# Replacements in a minibinder against a cupin domain

The target is a cupin type-2 domain-containing protein from Nocardioides.

Target sequence: MLDITCTPRHAAYNMQSLNGVERVPSEFRGHFSQFSLTDDEFTELRDYADDIDPREDGRVLELISGGLSGATDVHIGICRFEPGDYHIKHHHPHGSEWYLLLAGEAEVHVGGVDHPARRGSVFYIPAGVTHSLRSTGDETVELLFGISRPEYADIGLVYDE

Starting binder: MITVVNINTDDDDDDDILIIAAIIIFIGAEKGKSDEEILELVSEFLKSTGKNISFDAEFLKPQ

A model of the two together, with the target as the first chain:
């Protein structure tokens, strides 16, 4: 239900949002930086599920899912890719995905085209569209991503190389 | 169709703005909005922040 932003309501809202203010508990209503995102909380991507290729680099942390949050329509997570790490080319037959780079530099492949990416790059990846990511800079890539299904297992994974 | 939108910010505190913009793009695409409509929504959102933030977009080419 709750969108992260208390959607732009007209200015009068703040004065009337009660002393109780919109205090709906939500992982996104807290400041994102208040989650401790230490490496200890991340799982190696290759260990995250049985169908992931053991050659996959990178680490992943679930933030929102059916299991964690009761979500019915979305799964959001964050990945870290160290310099040179490669997320192997693949596609998801049963849902779409989006990427937002918050840090680092990458080359992101979508549908036959390679794109340089950096902080502020947002990708939309339709179902069935092949994609990959390589960390190309000297710093860790921090990648926020979401898929249109509540669990990883719902979206499907098909490697394309 | 929009493949990538590159949002130009030099303020490390703008993560929330970037996240909201990404959500606008994702929901717009999922609801079948045109590329032009999605980019207008992003532009209107970025203007509403009061910050001087620009962006550019690239489209998936027919193959």
């Amino acid at each position: 239900m709750l969108d992260i932003t208390c959607t732009p309501r007209h200015a009068a809202y703040n004065m009337q949002s009660l002393n109780g203010v919109e205090r709906v508990p939500s992982e996104f209503r807290g400041h994102f930086s208040q989650f401790s995102l230490t490496d200890d909380e991340f799982t190696e991507l290759r260990d995250y599920a049985d169908d992931i290729d053991p050659r996959e680099d990178g680490r992943v942390l679930e933030l929102i899912s059916g299991g964690l949050s009761g979500a019915t329509d979305v799964h959001i997570g964050i990945c870290r890719f160290e310099p040179g790490d490669y997320h192997i080319k693949h596609h998801h037959p049963h849902g779409s995905e989006w990427y937002l780079l918050l840090a680092g530099e990458a080359e992101v492949h979508v549908g036959g085209v390679d794109h340089p990416a950096r902080r502020g790059s947002v990708f939309y990846i339709p179902a069935g569209v092949t994609h990959s990511l390589r960390s190309t800079g000297d710093e860790t890539v921090e990648l926020l991503f979401g898929i249109s299904r509540p669990e990883y297992a719902d979206i499907g994974l098909v490697y394309d190389e | 169709m929009i493949t990538v939108v590159n949002i130009n910010t030099d303020d490390d505190d703008d993560d929330d703005i970037l996240i909201i913009a990404a959500i606008i793009i994702f929901i717009g695409a999922e609801k079948g909005k045109s590329d032009e409509e999605i980019l207008e929504l992003v532009s209107e959102f970025l203007k509403s922040t009061g910050k001087n933030i620009s962006f550019d977009a690239e489209f998936l080419k027919p193959q």

Every structure and binding outcome here comes from computation, with no experimental measurement behind it.

1. Do D14N and I25E together leave predicted binding intact? No, they impair it severely, and the starting design stays. Binder Asp14 only grazes target Arg119, while binder Ile25, in the first helix, rests on target Val122. The variant cannot be placed reliably on the target. A charge against nonpolar valine is a plausible cause, but neither replacement is tested alone.

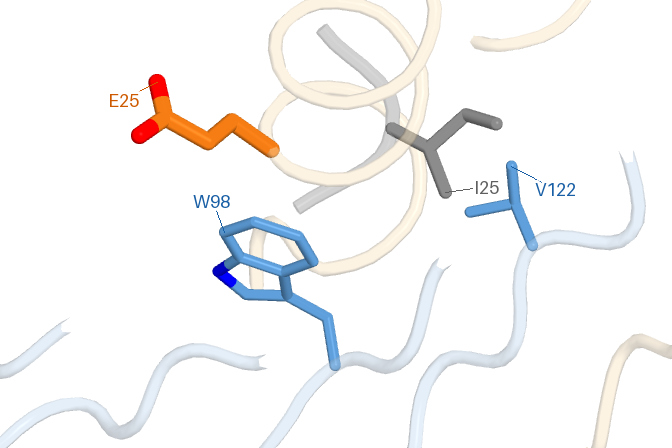
I25E is overlaid on the earlier pose beside target Trp98 and Val122, with the old side chain gray, the new one orange and target residues blue. Throughout, dashed lines are the polar contacts of just the one model drawn; the discussion ignores those that don't recur across predictions.

2. Do D12P and L60R loosen the binder's modelled hold? No, it becomes firmer, and both are carried forward. In the binder's loop, Pro12 only brushes target Arg119, where Asp12 makes a backbone hydrogen bond. In its second strand, Leu60 has no stable contact, whereas Arg60 lightly reaches target Val110, Gly111, Pro126 and Val129. The pose shifts and binder Ile19 meets target Phe28, so either replacement or the repositioning could be responsible.

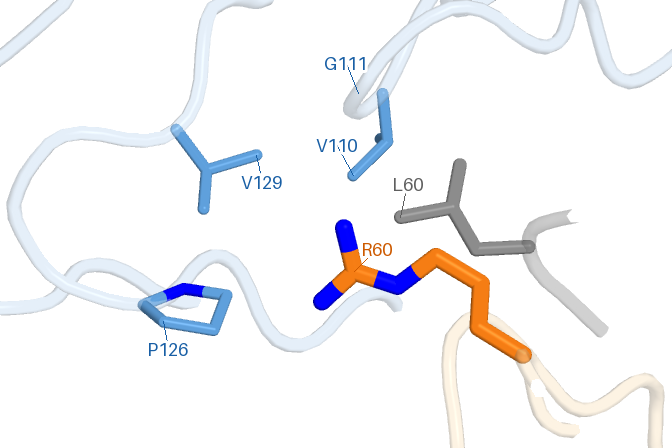
L60R is shown with target Val110, Gly111, Pro126 and Val129.

3. Is complex formation predicted to be favoured or disfavoured by K31F? Neither, so Lys31 stays. Neither side chain at this first-helix position engages the target steadily, which may explain the tolerance. The binder moves and its Ile19 leaves target Phe28 and Leu100, at no evident net cost.

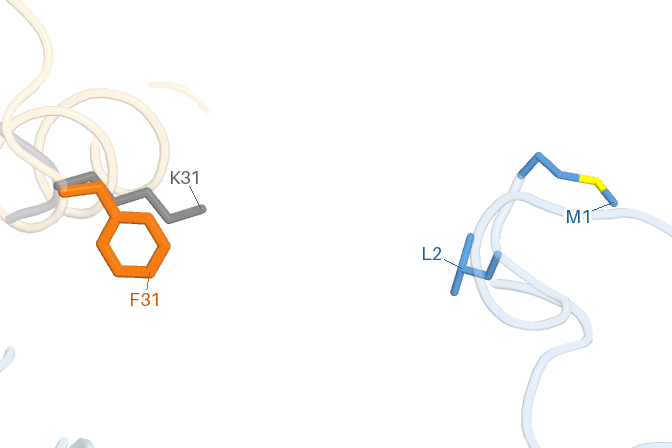
K31F is shown with target Met1 and Leu2.

4. I23W: keep or toss? Keep; predicted binding improves. Ile23, in the binder's first helix, has no lasting contact, but Trp23 lies against target Met15, Val74, Ile76 and Trp98 in an adjusted pose. The large indole ring probably covers a hydrophobic patch that isoleucine is too short to reach.

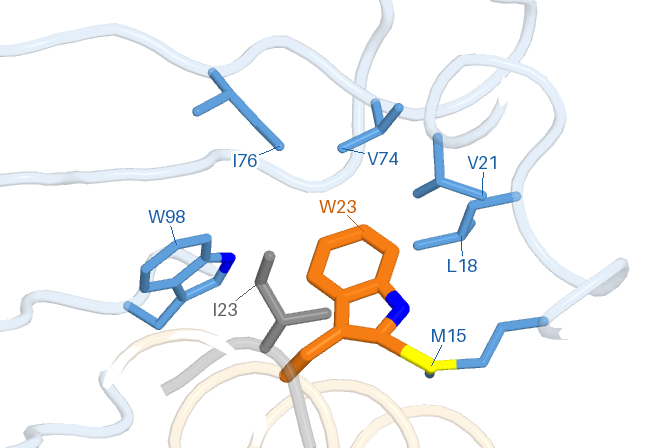
I23W is shown with target Met15, Val74, Ile76 and Trp98.

5. Does E44F leave computed binding intact? No, it impairs it greatly and is dropped. Neither Glu44 nor Phe44, in the binder's second helix, touches the target consistently. As the pose changes, binder Glu30 settles against target Tyr124 and binder Leu18 loses target Leu102. These small differences do not explain so large a loss.

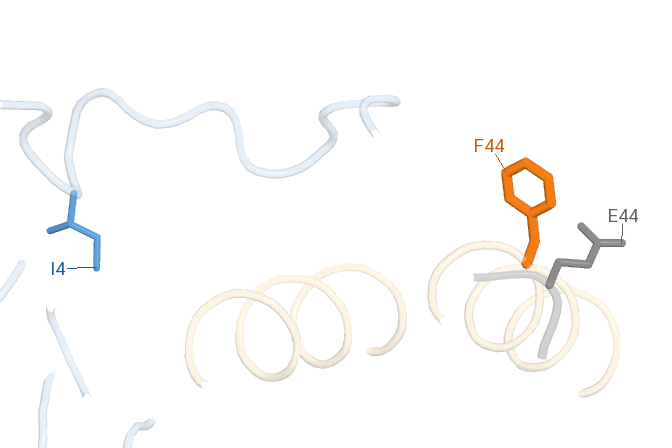
E44F is shown with target Ile4.

6. Does D16P reduce how well the binder is expected to hold on? Yes, the hold weakens, so Asp16 stays. In the best design so far, this first-helix residue forms a salt bridge with target Arg9, while Pro16 has no stable partner. The binder shifts, gaining contacts with target Pro126, Arg119 and Tyr124 but parting its Leu18 from target Leu102. The lost bridge could matter, as could proline itself, which lacks the amide hydrogen used in helical hydrogen bonds.

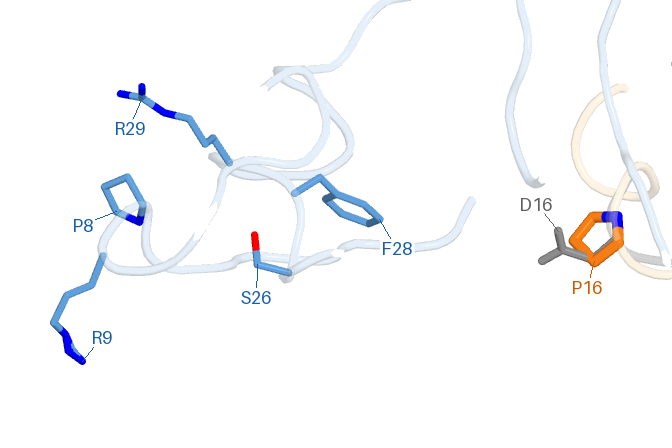
D16P is shown with target Arg9, Phe28 and Arg29.

7. Does I17L favour or disfavour the modelled complex? Neither, and Ile17 is retained. Neither isomer makes a steady target contact from this spot in the first helix, so the exchange probably matters little. Binder Arg60 gains packing against target Val129 as the pose moves, without clear benefit.

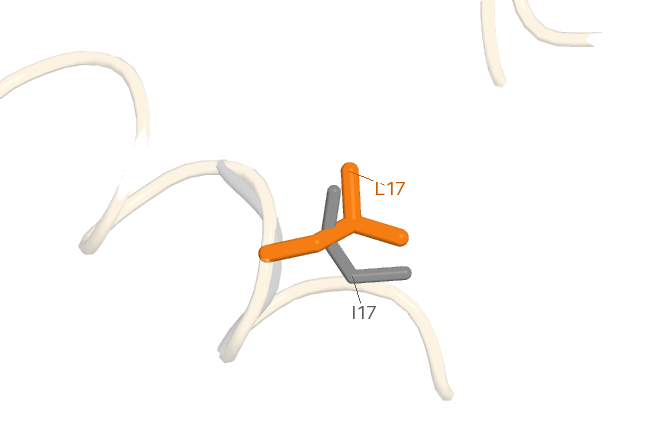
I17L is shown with the old binder laid onto the new pose and no target residue near enough to draw.

8. Should D11W be kept or tossed? Tossed; predicted binding is far worse. Both Asp11 and Trp11, in the binder's loop, make a backbone hydrogen bond to target Arg119, and the altered pose even adds contacts with target Arg119, Phe32 and Tyr124. The contacts therefore do not account for the result. Perhaps a small acidic residue better suits the loop's shape or the nearby arginine.

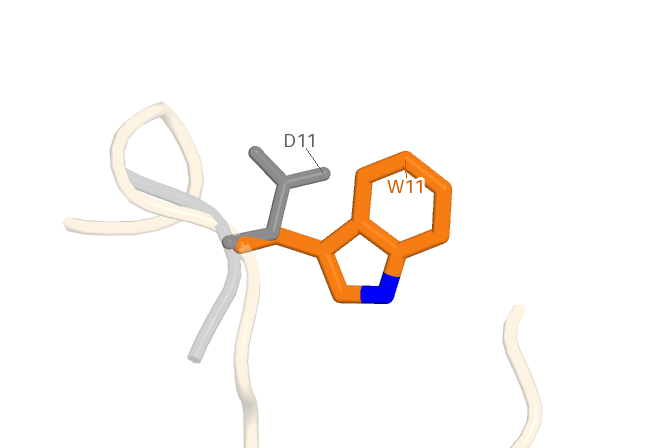
D11W is shown with the old binder laid onto the new pose and no target residue within drawing range.

9. Does predicted binding survive D13S and F26R intact? No, it suffers badly, and both are discarded. The binder's loop residue Asp13 has no regular partner, but its helical Phe26 nestles against target Trp98, Tyr124 and Ser148. No dependable pose emerges for the variant. Putting a charge in place of that aromatic packing is the likelier cause, although the pairing leaves this unproven.

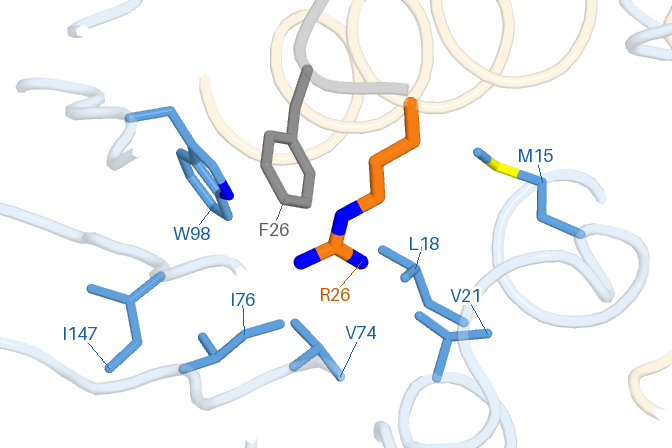
F26R is overlaid on the earlier pose near target Met15, Val74, Ile76 and Trp98.

10. Does D16Q weaken the computed hold on the target? No, the hold is about the same, and Asp16 remains. Binder Gln16 gives up the salt bridge with target Arg9 and leans on target Phe32 instead. The bridge thus seems replaceable, suggesting that proline fares worse here because it disturbs the helix or offers no substitute contact of its own.

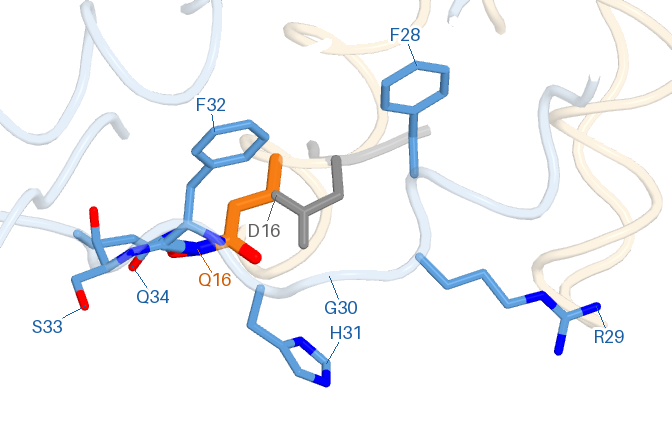
D16Q is shown with target Phe28, Arg29 and Phe32.

11. Is complex formation favoured or disfavoured by T3I? Favoured, in the prediction, and this variant becomes the best design so far. In the binder's first strand, Thr3 sits against target Val110 and His115 and pairs its backbone with target Tyr124. Ile3 keeps that hydrogen bond but packs against Tyr124 instead. The pose shifts, bringing binder Ile2 onto target Val110, Pro126 and Val129, while binder Met1 and Glu58 lose target Tyr124 and His115, respectively. Isoleucine suits strands, and the added nonpolar packing plausibly outweighs the losses.

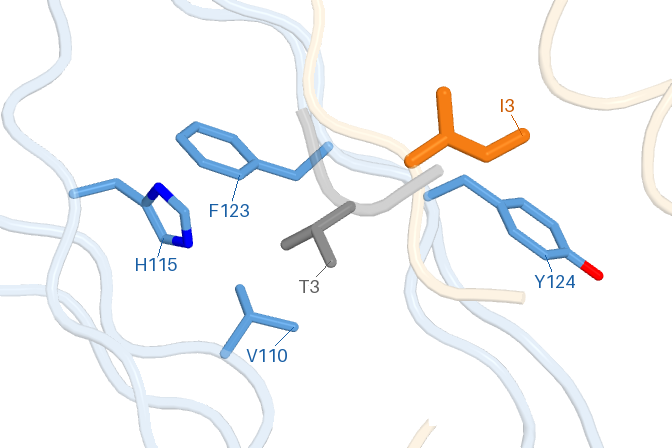
T3I is shown with target Val110, His115, Phe123 and Tyr124.

12. N6D: keep or toss, as far as binding goes? Either would do; predicted binding is unaffected, and Asn6 stays. Both side chains hydrogen-bond from the binder's first strand to target Ser121. They are similar in size and can each accept a bond from a hydroxyl, which probably makes them interchangeable here.

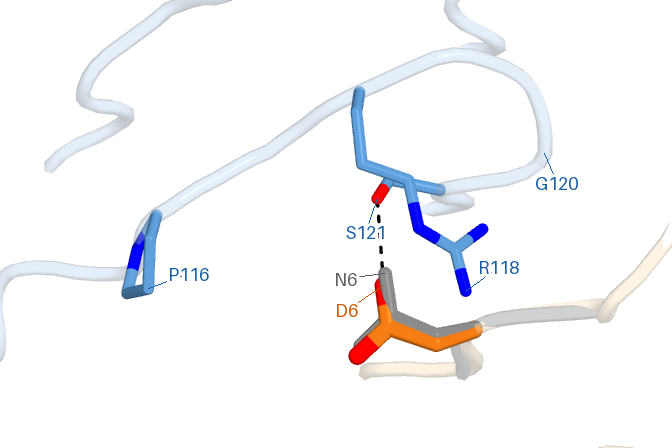
N6D is shown with target Arg118, Gly120 and Ser121.

13. Does F45L leave modelled binding intact? Yes, essentially untouched, though the replacement is not adopted. Neither residue at this second-helix position keeps in contact with the target. Binder Trp23 slips off target Trp98 in the new pose, hinting that this particular contact is dispensable.

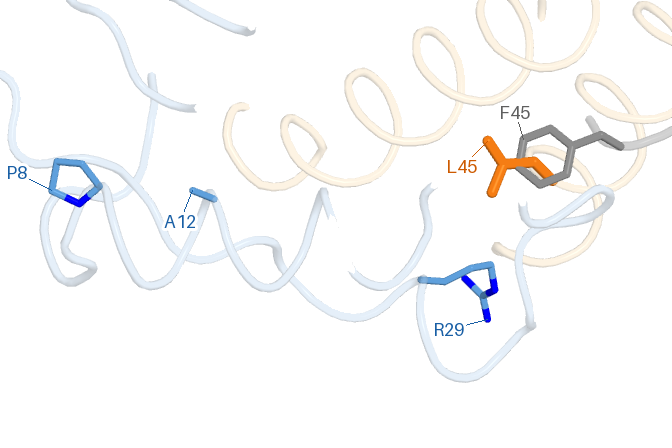
F45L is shown with target Pro8, Ala12 and Arg29.

14. Does I27N lessen the binder's expected grip? No, the grip is much the same, and Ile27 stays. From the first helix, Ile27 touches target Ile4, whereas Asn27 lies against target Glu22 and hydrogen-bonds to it. The polar contact may offset the lost packing, which includes that of binder Trp23 with target Val74 and Trp98.

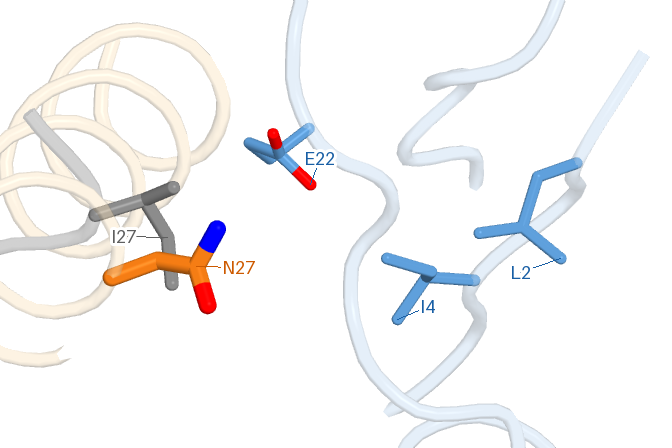
I27N is shown with target Leu2, Ile4 and Glu22.

15. Is the predicted complex favoured or disfavoured by L18M? Neither, so the binder keeps Leu18. This first-helix residue contacts target Leu100, Leu102, Arg119 and Gly120, and Met18 retains Leu100 and Arg119. Another hydrophobic side chain of similar size apparently preserves enough of the fit.

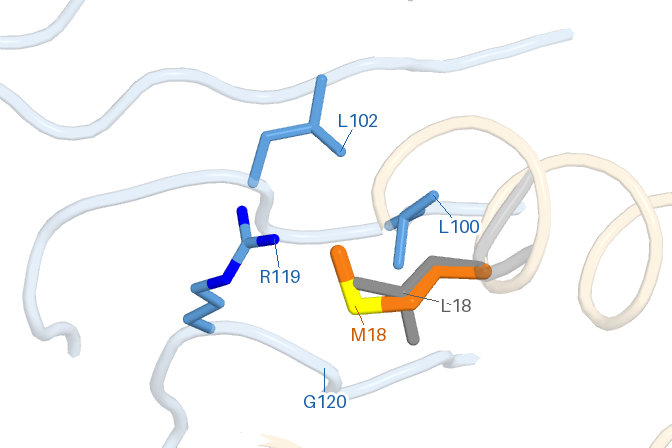
L18M is shown with target Leu100, Leu102, Arg119 and Gly120, with the old binder laid onto the new pose.

16. Is I24R one to keep or to toss? Either; computed binding hardly changes, and Ile24 remains. In the binder's first helix, Ile24 has no persistent contact and Arg24 merely skims target Gln16, so the charge can probably stay in water. Elsewhere, binder Ile19 gains target Met15 while binder Val4 loses target His115.

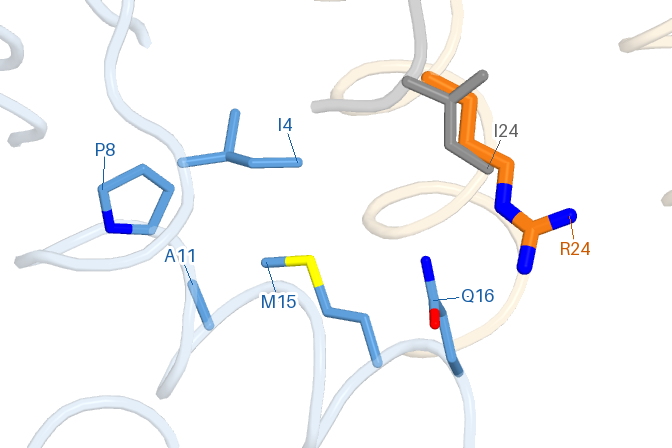
I24R is shown with target Ile4, Met15 and Gln16.

The best design overall carries T3I, D12P, I23W and L60R. It is predicted to bind far better than the starting design, and its interface is modelled with confidence.

Final binder: MIIVVNINTDDPDDDDILIIAAWIIFIGAEKGKSDEEILELVSEFLKSTGKNISFDAEFRKPQ

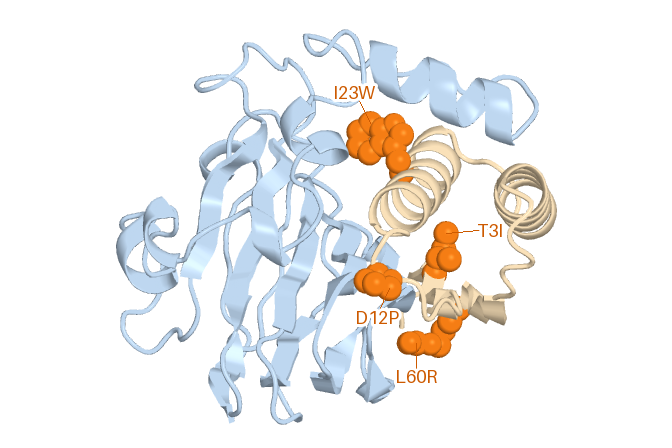
The whole final complex is shown with the target pale blue, the binder pale orange and the side chains that differ from the start as orange spheres.

The predictions favour a binder that offers this target a strand to pair with and a hydrophobic helix face. Binder Ile3, Val5 and Ile7 bond backbone to backbone with target Tyr124, Val122 and Gly120. Nonpolar side chains at binder positions 2 to 4 add packing, and either asparagine or aspartate at position 6 serves target Ser121. Binder Asp11, Pro12 and Asp15 engage target Arg119 through backbone hydrogen bonds and a salt bridge. Binder Arg60 ends up hydrogen-bonded to target His115 and the backbone of Val110 and Gly111, though its benefit cannot be separated from that of Pro12.

On the helix, the favoured design sets nonpolar Leu18, Ile19, Ala22 and Ile25 over the target surface around Trp98, Leu100 and Val122. It has aromatic rings at positions 23 and 26, with tryptophan preferred to isoleucine at 23. The predictions argue against proline at binder position 16, tryptophan at 11 and phenylalanine at 44, the last two for reasons the contacts leave unclear. They also caution against charges at 25 and 26, although each is tried only alongside another replacement.